A tryptophan on one of the target's strands is the most distinctive residue of this site, which also takes in neighbouring strands, a proline-bearing loop and the end of the chain. The target is a DUF6504 domain-containing protein from a Bacillota bacterium, possibly just one domain of it, and the binder is a nanobody. Every structure and outcome here comes from a predictive model, and no binding was measured.

Target: MVEKIDEPVDVMAAFFGGRLVPRLFKWHGRRYAVKEVTSMWTDLEGQFRRYFYAVTTDAPNLYELVFSTKDLRWLLIKIYFD

Starting nanobody: EVQLQASGGGLVQAGGSLRLSCAASGRTARIIILAWFRQAPGKEREFVTAINFVREITSYTDSVKGRFTISRDNAKNTVYLEMNSLKPEDTAVYYCATVKNSLNLNIYDEGSYDYWGQGTQVTVSS

Predicted complex (target, then binder):
Amino acid sequence: MVEKIDEPVDVMAAFFGGRLVPRLFKWHGRRYAVKEVTSMWTDLEGQFRRYFYAVTTDAPNLYELVFSTKDLRWLLIKIYFD
Amino acid sequence: EVQLQASGGGLVQAGGSLRLSCAASGRTARIIILAWFRQAPGKEREFVTAINFVREITSYTDSVKGRFTISRDNAKNTVYLEMNSLKPEDTAVYYCATVKNSLNLNIYDEGSYDYWGQGTQVTVSS
Repeated sequence: MVEKIDEPVDVMAAFFGGRLVPRLFKWHGRRYAVKEVTSMWTDLEGQFRRYFYAVTTDAPNLYELVFSTKDLRWLLIKIYFD
Repeated sequence: EVQLQASGGGLVQAGGSLRLSCAASGRTARIIILAWFRQAPGKEREFVTAINFVREITSYTDSVKGRFTISRDNAKNTVYLEMNSLKPEDTAVYYCATVKNSLNLNIYDEGSYDYWGQGTQVTVSS
């Protein structure tokens, strides 16, 4: 099951292993500690690269985050449920 | 943490069609990629097709392009392999497989896959 969210989120991210990776995101007043980044990819929106991350937390869900270099903002775009 | 069950195999005449199912249970929300492999008698297991759920990309080995279609039922944790224009050389045990993590995944390499279902036999008679 997939739910499309497309909402801004606050993200604490770090450079790890030469890559920008999310470590924590805040959504609807709740903090989600990133346990593992399980997929990463990019695309282009015009001339601006977007960075996509599939991440796990303590919840059994998968969260899809994107960072846009156009506006330097993070979105939570999808949640994957059982 | 993920269990996979392939089904839908059988005996079919050349030129016929068959649909395989791979049902996933357990922690299925975290599945990123599901692949089908097949093993013919006396041969090594080979890649057939894969679907990436988060990137929405499908990949096919050359010998099945245009004949096989991989798809997913989003309401259920089931992936389908539609096999059309079947040939005797498609005879094999078909397995579905998935990974814990896709960051360094070679989708074509069976050694990259962490979870495997039991196979389902497909036999195509001439």

Numbering runs sequentially along each chain, without an antibody scheme. Substitutions are always in the binder, and the residues contacted are always the target's. Each trial modifies the running best, initially the starting nanobody, and is compared with it.

Problem: Phe53 in CDR2 grazes the target's Tyr80, while Ser102 in CDR3 hydrogen-bonds to Ser39 and the Thr38 backbone. What do F53D and S102D do together?

Solution: The variant ranks far worse, and the model cannot place it reliably. An aspartate at 102 may fit poorly where serine bonds closely to the strand, though either new charge could be responsible.

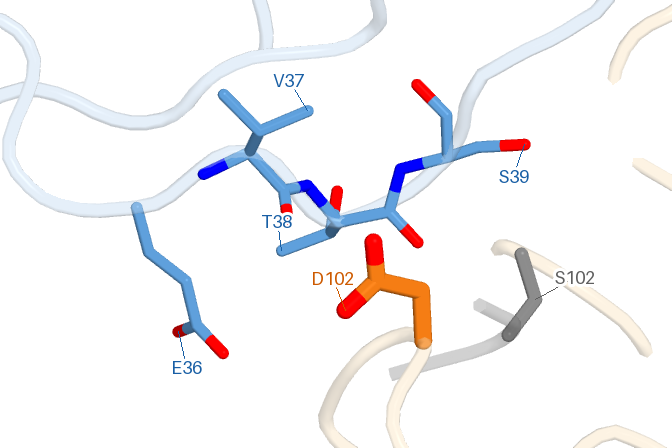
S102D overlaid on the earlier pose near Thr38 and Ser39, with the old side chain gray, the new one orange and target residues blue. These views use one predicted model apiece and draw its polar contacts as dashes; the discussion ignores those that don't recur across predictions.

Problem: Gly26 in CDR1 brushes the target's Asp82, and Val54 in CDR2 rests against Trp41 and Tyr80. How does G26S with V54P fare?

Solution: Computed binding goes down sharply, leaving no dependable pose. Proline restricts the backbone and may pull CDR2 away from the aromatic pair, while losing glycine could strain CDR1.

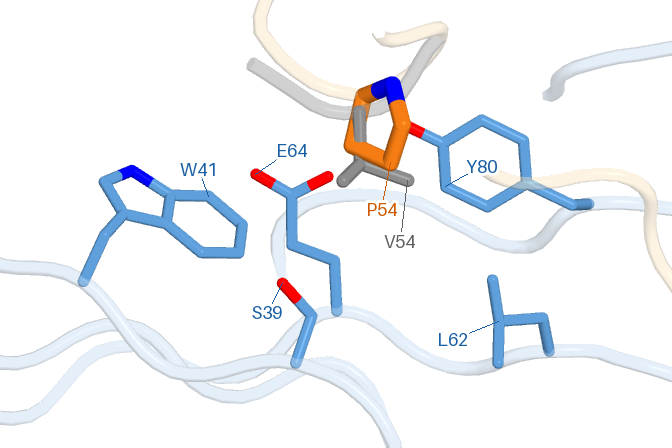
V54P overlaid on the earlier pose beside Trp41 and Tyr80.

Problem: Arg30 in CDR1 lies against the target's Thr56 and Pro60 and hydrogen-bonds to the backbone of Thr57 and Ala59. Phe53 skims Tyr80, and Arg55 in CDR2 leans on Trp41. What follows from R30N, F53Y and R55E?

Solution: The predicted effect is strongly negative, and the binder's position becomes uncertain. Asparagine may be too short for arginine's bonds, and glutamate lacks the positive charge that suits a tryptophan ring.

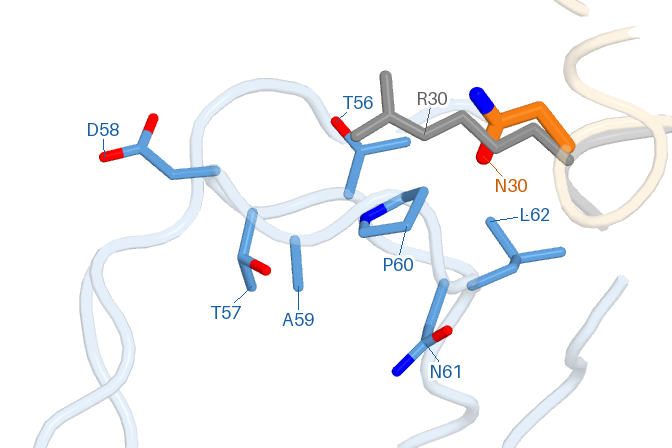
R30N overlaid on the earlier pose near Thr56, Thr57, Ala59 and Pro60.

Problem: R30I replaces the arginine bonded to the target's Thr57 and Ala59, and S102Q the serine bonded to Thr38 and Ser39. Which way does the prediction move?

Solution: The modelled interaction gets much weaker, with no trustworthy arrangement of the chains. An isoleucine side chain cannot hydrogen-bond, and glutamine may be too long for serine's place, so both contacts could suffer.

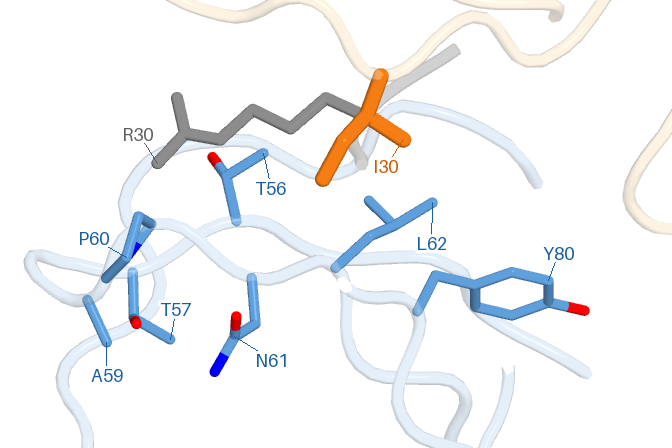
R30I with the target's Thr56, Thr57, Ala59 and Pro60.

Problem: Leu103 in CDR3 covers the target's Thr38, Ser39 and Met40, next to the strand-bonding Ser102, while Arg30 meets the Pro60 loop. What about R30Q, S102P and L103Q?

Solution: This variant is far less likely to bind, by the model, which settles on no clear complex. Proline lacks both a backbone NH and a hydroxyl, probably disrupting the strand pairing, and the glutamines give up a charge and a hydrophobic surface.

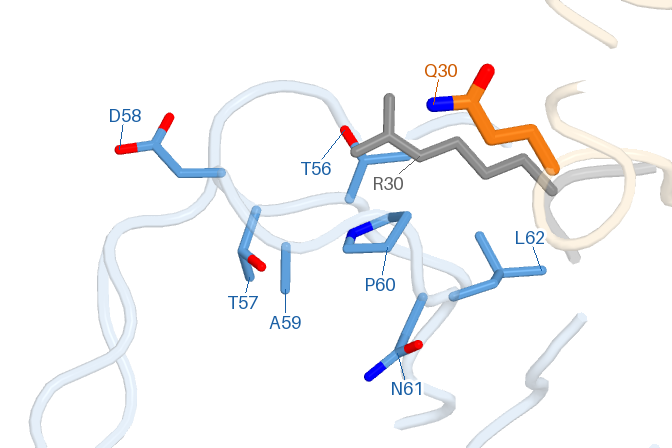
R30Q overlaid on the earlier pose near Thr56 and Pro60.

Problem: Arg55 contacts the target's Trp41. Asn101 in CDR3 touches Thr38 and hydrogen-bonds to Glu36 and the Val37 backbone. What happens with R55E and N101T?

Solution: The pair ranks much worse and yields no reliable pose. Threonine may not reach asparagine's partners, and the charge reversal at 55 is again suspect, although it has not been tried alone.

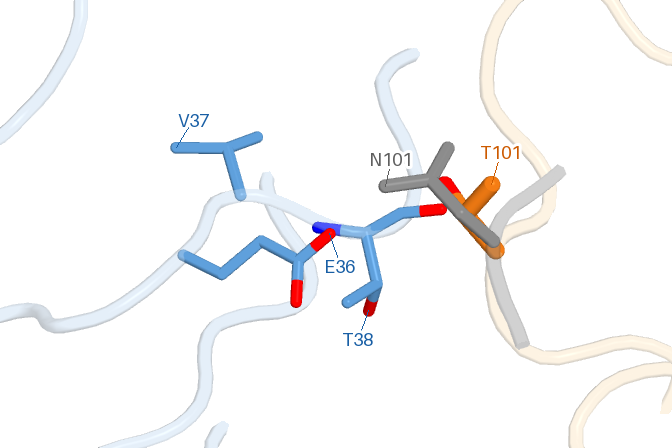
N101T overlaid on the earlier pose beside Glu36, Val37 and Thr38.

Problem: Ala29 in CDR1 nestles against the target's Phe81 and Asp82, bonding to the latter through its backbone, and Arg55 lies on Trp41. How do A29K and R55F compare?

Solution: Computed binding drops steeply, and the docking is uncertain. Lysine could favor the acidic chain end but may need too much room. A phenyl ring at 55 may also substitute poorly for a flexible cation.

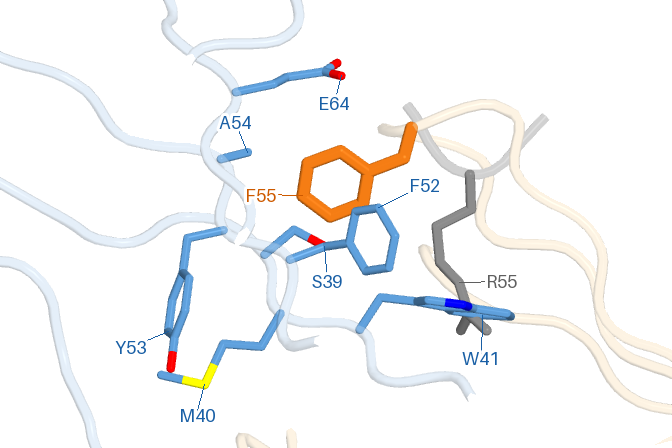
R55F with the target's Ser39, Met40 and Trp41.

Problem: Ile32 in CDR1 presses on the target's Thr38, and Leu103 spans Thr38 to Met40. What comes of I32P with L103A?

Solution: The predicted effect is heavily negative, with no convincing placement. Both substitutions remove hydrophobic bulk over the same strand, which probably loosens the fit, and proline may also distort CDR1.

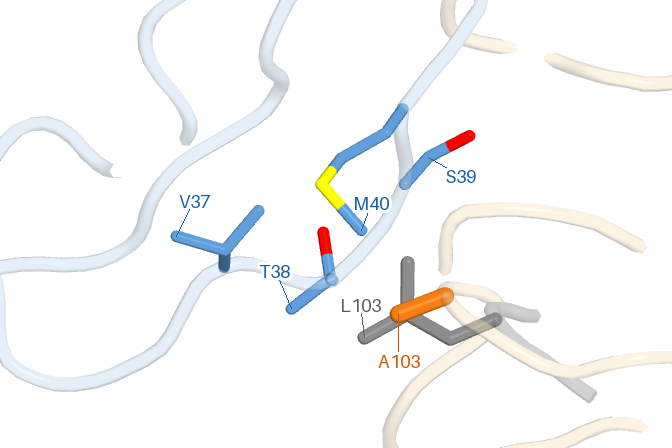
L103A beside the target's Thr38, Ser39 and Met40.

Problem: Gly26 sits at the fringe of the target's Asp82, Arg55 on Trp41, and Asn101 against Glu36, Val37 and Thr38. What do G26R, R55L and N101Q bring?

Solution: They make the modelled interaction far weaker and its geometry unreliable. Glutamine keeps the amide but extends it, perhaps past its partners. The lost glycine or the lost charge at 55 could matter as much.

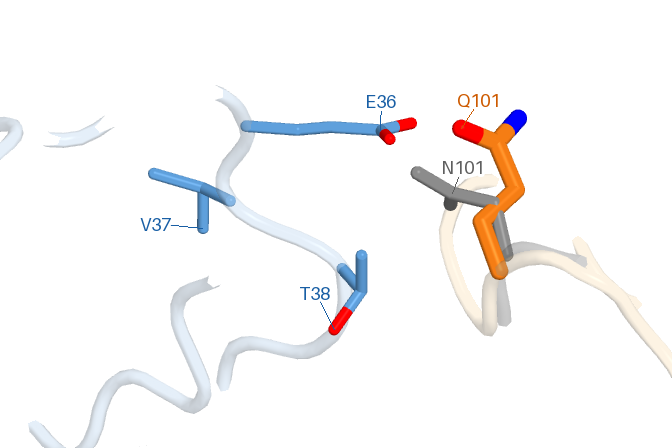
N101Q overlaid on the earlier pose near Glu36, Val37 and Thr38.

Problem: Arg30 contacts the target's Thr56, Thr57, Ala59 and Pro60. Asn52 in CDR2 has no lasting partner, and Val54 meets Trp41 and Tyr80. Where do R30H, N52D and V54L lead?

Solution: The variant ranks better and becomes the running best, carrying all three forward. His30 lies against Thr56 and Leu62 and hydrogen-bonds to the backbone of Pro60 and Asn61. Leu54 keeps both aromatic partners, and Asp52 makes no persistent contact. Arg55 gains a bond to the Met40 backbone, while Asn101 loses its bond to Val37. Histidine may suit the loop by combining a flat packing surface with hydrogen bonding, but its share of the gain is not isolated.

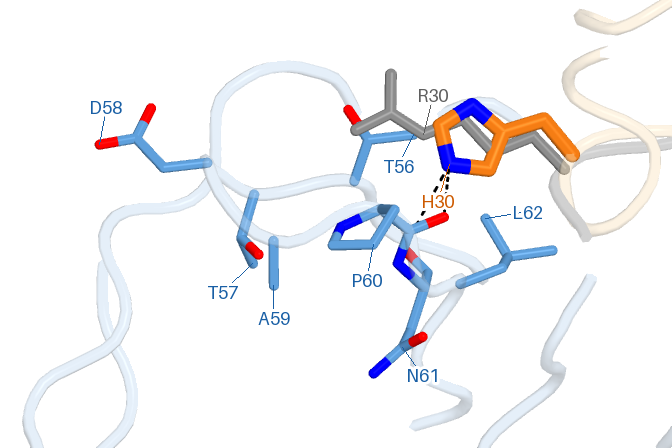
R30H with the target's Thr56, Pro60, Asn61 and Leu62.

Problem: Arg27 in CDR1 rests on the target's Pro60 and forms a salt bridge with Asp82. Asn101 bonds to Glu36 and touches Thr38, and Leu103 covers Thr38 to Met40. What is the effect of R27M, N101H and L103Y?

Solution: Computed binding goes down a long way. Tyr103 contacts Val37, Thr38 and Met40 and bonds to the Val37 backbone, but Met27 only grazes Pro60 and His101 keeps just Thr38. The binder's Thr28 also loses its backbone bond to Asp82. Losing polar links to both acidic residues probably outweighs what tyrosine adds.

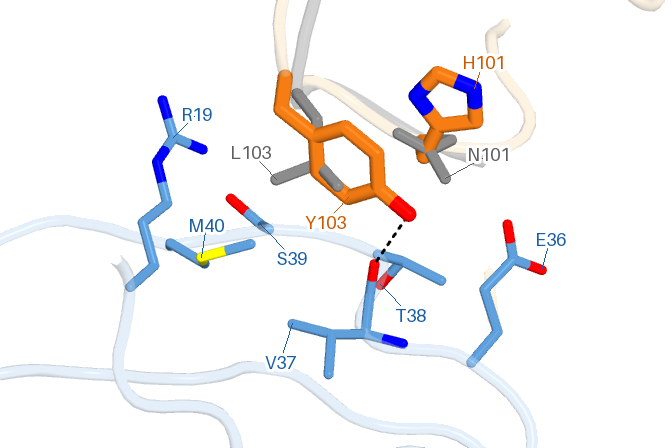
L103Y and N101H along the target strand from Glu36 to Met40.

Problem: Thr28 in CDR1 bonds through its backbone to the target's Asp82, and Leu54 sits against Trp41 and Tyr80. How does T28Y with L54S turn out?

Solution: By the model, the variant is much less likely to bind, and it has no well-defined pose. Small, polar serine probably covers the aromatic rings poorly, and tyrosine may crowd the chain end.

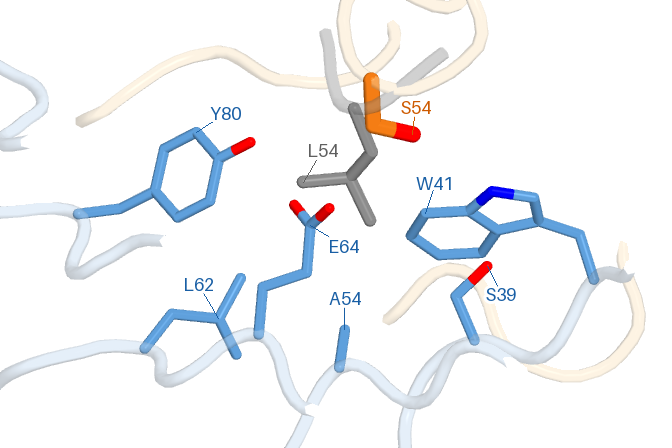
L54S overlaid on the earlier pose beside Trp41 and Tyr80.

Problem: Leu54 contacts the target's Trp41 and Tyr80, while Lys100 in CDR3 hardly reaches Thr38. What do L54I and K100R do?

Solution: The predicted effect is positive, and both enter the running best. Ile54 adds Leu62 to its aromatic partners, Arg100 forms a salt bridge with Glu36, and the binder's Leu103 now also touches Val37. Either the wider hydrophobic contact or the new charge pair could account for the gain.

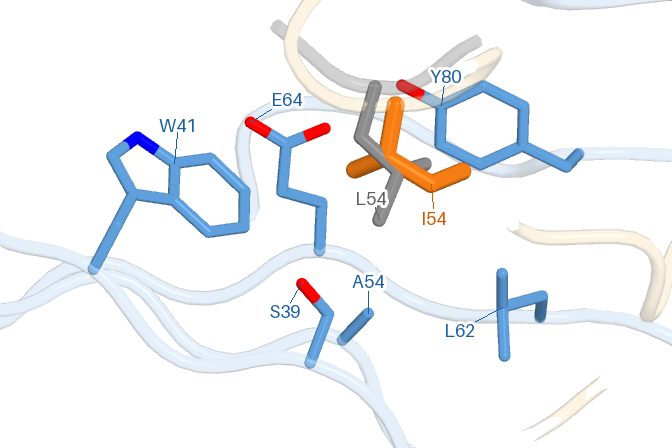
L54I with the target's Trp41, Leu62 and Tyr80.

Problem: Ile54 touches the target's Trp41, Leu62 and Tyr80, and Arg100 pairs with Glu36. What results from I54V and R100T?

Solution: The modelled interaction gets stronger, making this the running best. Val54 keeps Trp41 and Tyr80 but loses Leu62, and Thr100 merely brushes Thr38. The contacts do not explain the gain, though it suggests that neither the Leu62 contact at 54 nor this salt bridge is essential.

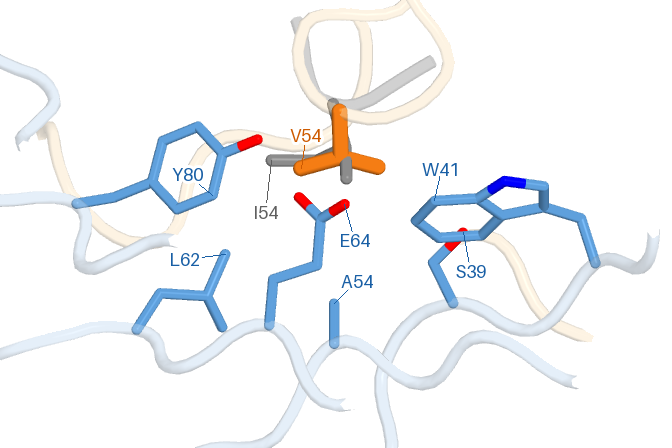
I54V with the target's Trp41, Leu62 and Tyr80.

Problem: Gly26 lightly touches the target's Asp82, while Arg27 pairs with that acid and lies on Pro60. How does the design respond to G26R and R27L?

Solution: It ranks far worse and cannot be positioned with confidence. Leucine cannot form the salt bridge, and an arginine one position earlier probably points the wrong way to replace it.

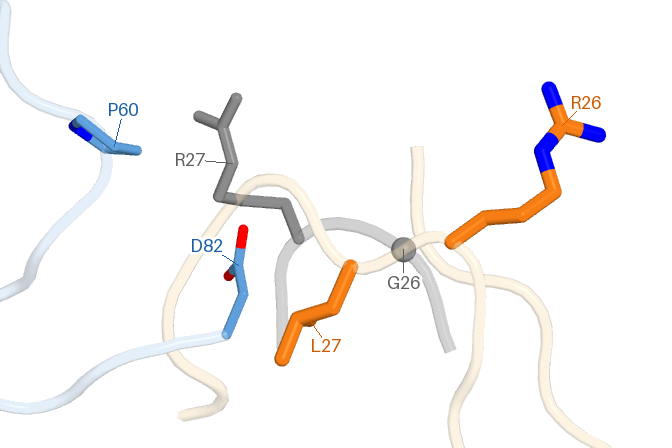
G26R and R27L overlaid on the earlier pose near Pro60 and Asp82.

Problem: Ala29 fits against the target's Tyr80, Phe81 and Asp82, with a backbone bond to Asp82, and Ile32 lies on Thr38 and Ser39. What do A29F and I32V change?

Solution: Computed binding goes down greatly. Phe29 keeps Phe81 and Asp82 and trades Tyr80 for Pro60 and Asn61, while Val32 scarcely reaches the strand. In the binder, Thr28 and Asn101 gain bonds to Asp82 and Val37 respectively, but Arg27 loses both Pro60 and its salt bridge, and His30 loses Thr56. The bulky ring seems to displace its neighbours, and the shorter valine may add to the cost.

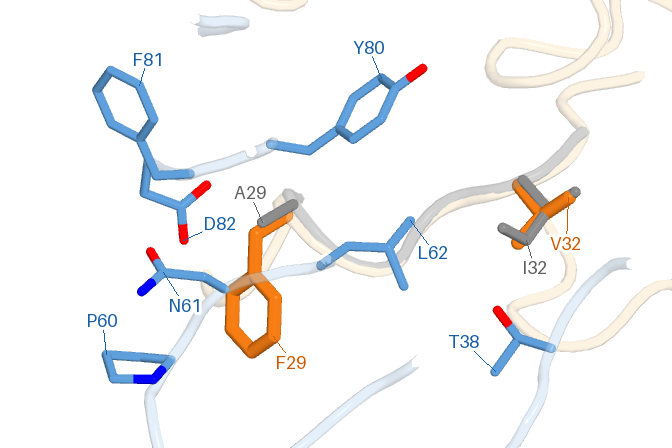
A29F and I32V with the target's Thr38, Pro60, Asn61, Phe81 and Asp82.

Problem: Ala29 adjoins the target's Tyr80 to Asp82, and Val54 rests on Trp41 and Tyr80. What is predicted for A29K with V54F?

Solution: The predicted effect is sharply negative, and no dependable complex emerges. Both substitutions add bulk near Tyr80, so crowding is a plausible cause.

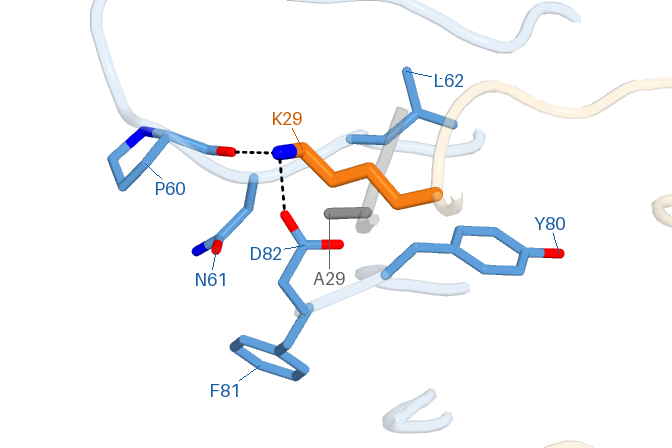
A29K with the target's Pro60, Tyr80, Phe81 and Asp82.

The overall best is the design from the I54V and R100T trial. It differs from the start by R30H, N52D and K100T, with position 54 back at valine. It ranks far better than the start, and its predicted interface is confident.

Final nanobody: EVQLQASGGGLVQAGGSLRLSCAASGRTAHIIILAWFRQAPGKEREFVTAIDFVREITSYTDSVKGRFTISRDNAKNTVYLEMNSLKPEDTAVYYCATVTNSLNLNIYDEGSYDYWGQGTQVTVSS

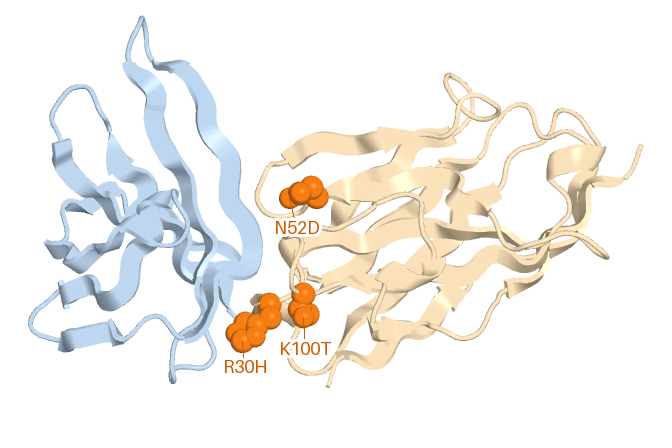
The whole final complex, with the target pale blue, the binder pale orange and side chains that differ from the start as orange spheres.

The predictions favor a binder that holds three parts of this target, though paired and triple substitutions leave individual contributions uncertain. At the target's chain end and Pro60 loop, they favor Arg27 for the salt bridge to Asp82, backbone bonds from Thr28 and a small Ala29, and His30 for packing and hydrogen bonding to the loop.

At the target's Trp41 and Tyr80, they favor a medium-sized aliphatic side chain at binder position 54, with Arg55 on the tryptophan and Glu56 paired with the target's Lys78. Along the strand from Glu36 to Met40, they favor the small hydrogen-bonding Asn101 and Ser102, flanked by hydrophobic Ile32 and Leu103. Position 100 needs no charge.

The changes to avoid are those found in poorly ranked variants: bulk at 26, 28 or 29, loss of arginine at 27 or 55, asparagine, glutamine or isoleucine at 30, a smaller residue at 32, proline, serine or phenylalanine at 54, and the replacements tried at 53 and 101 to 103.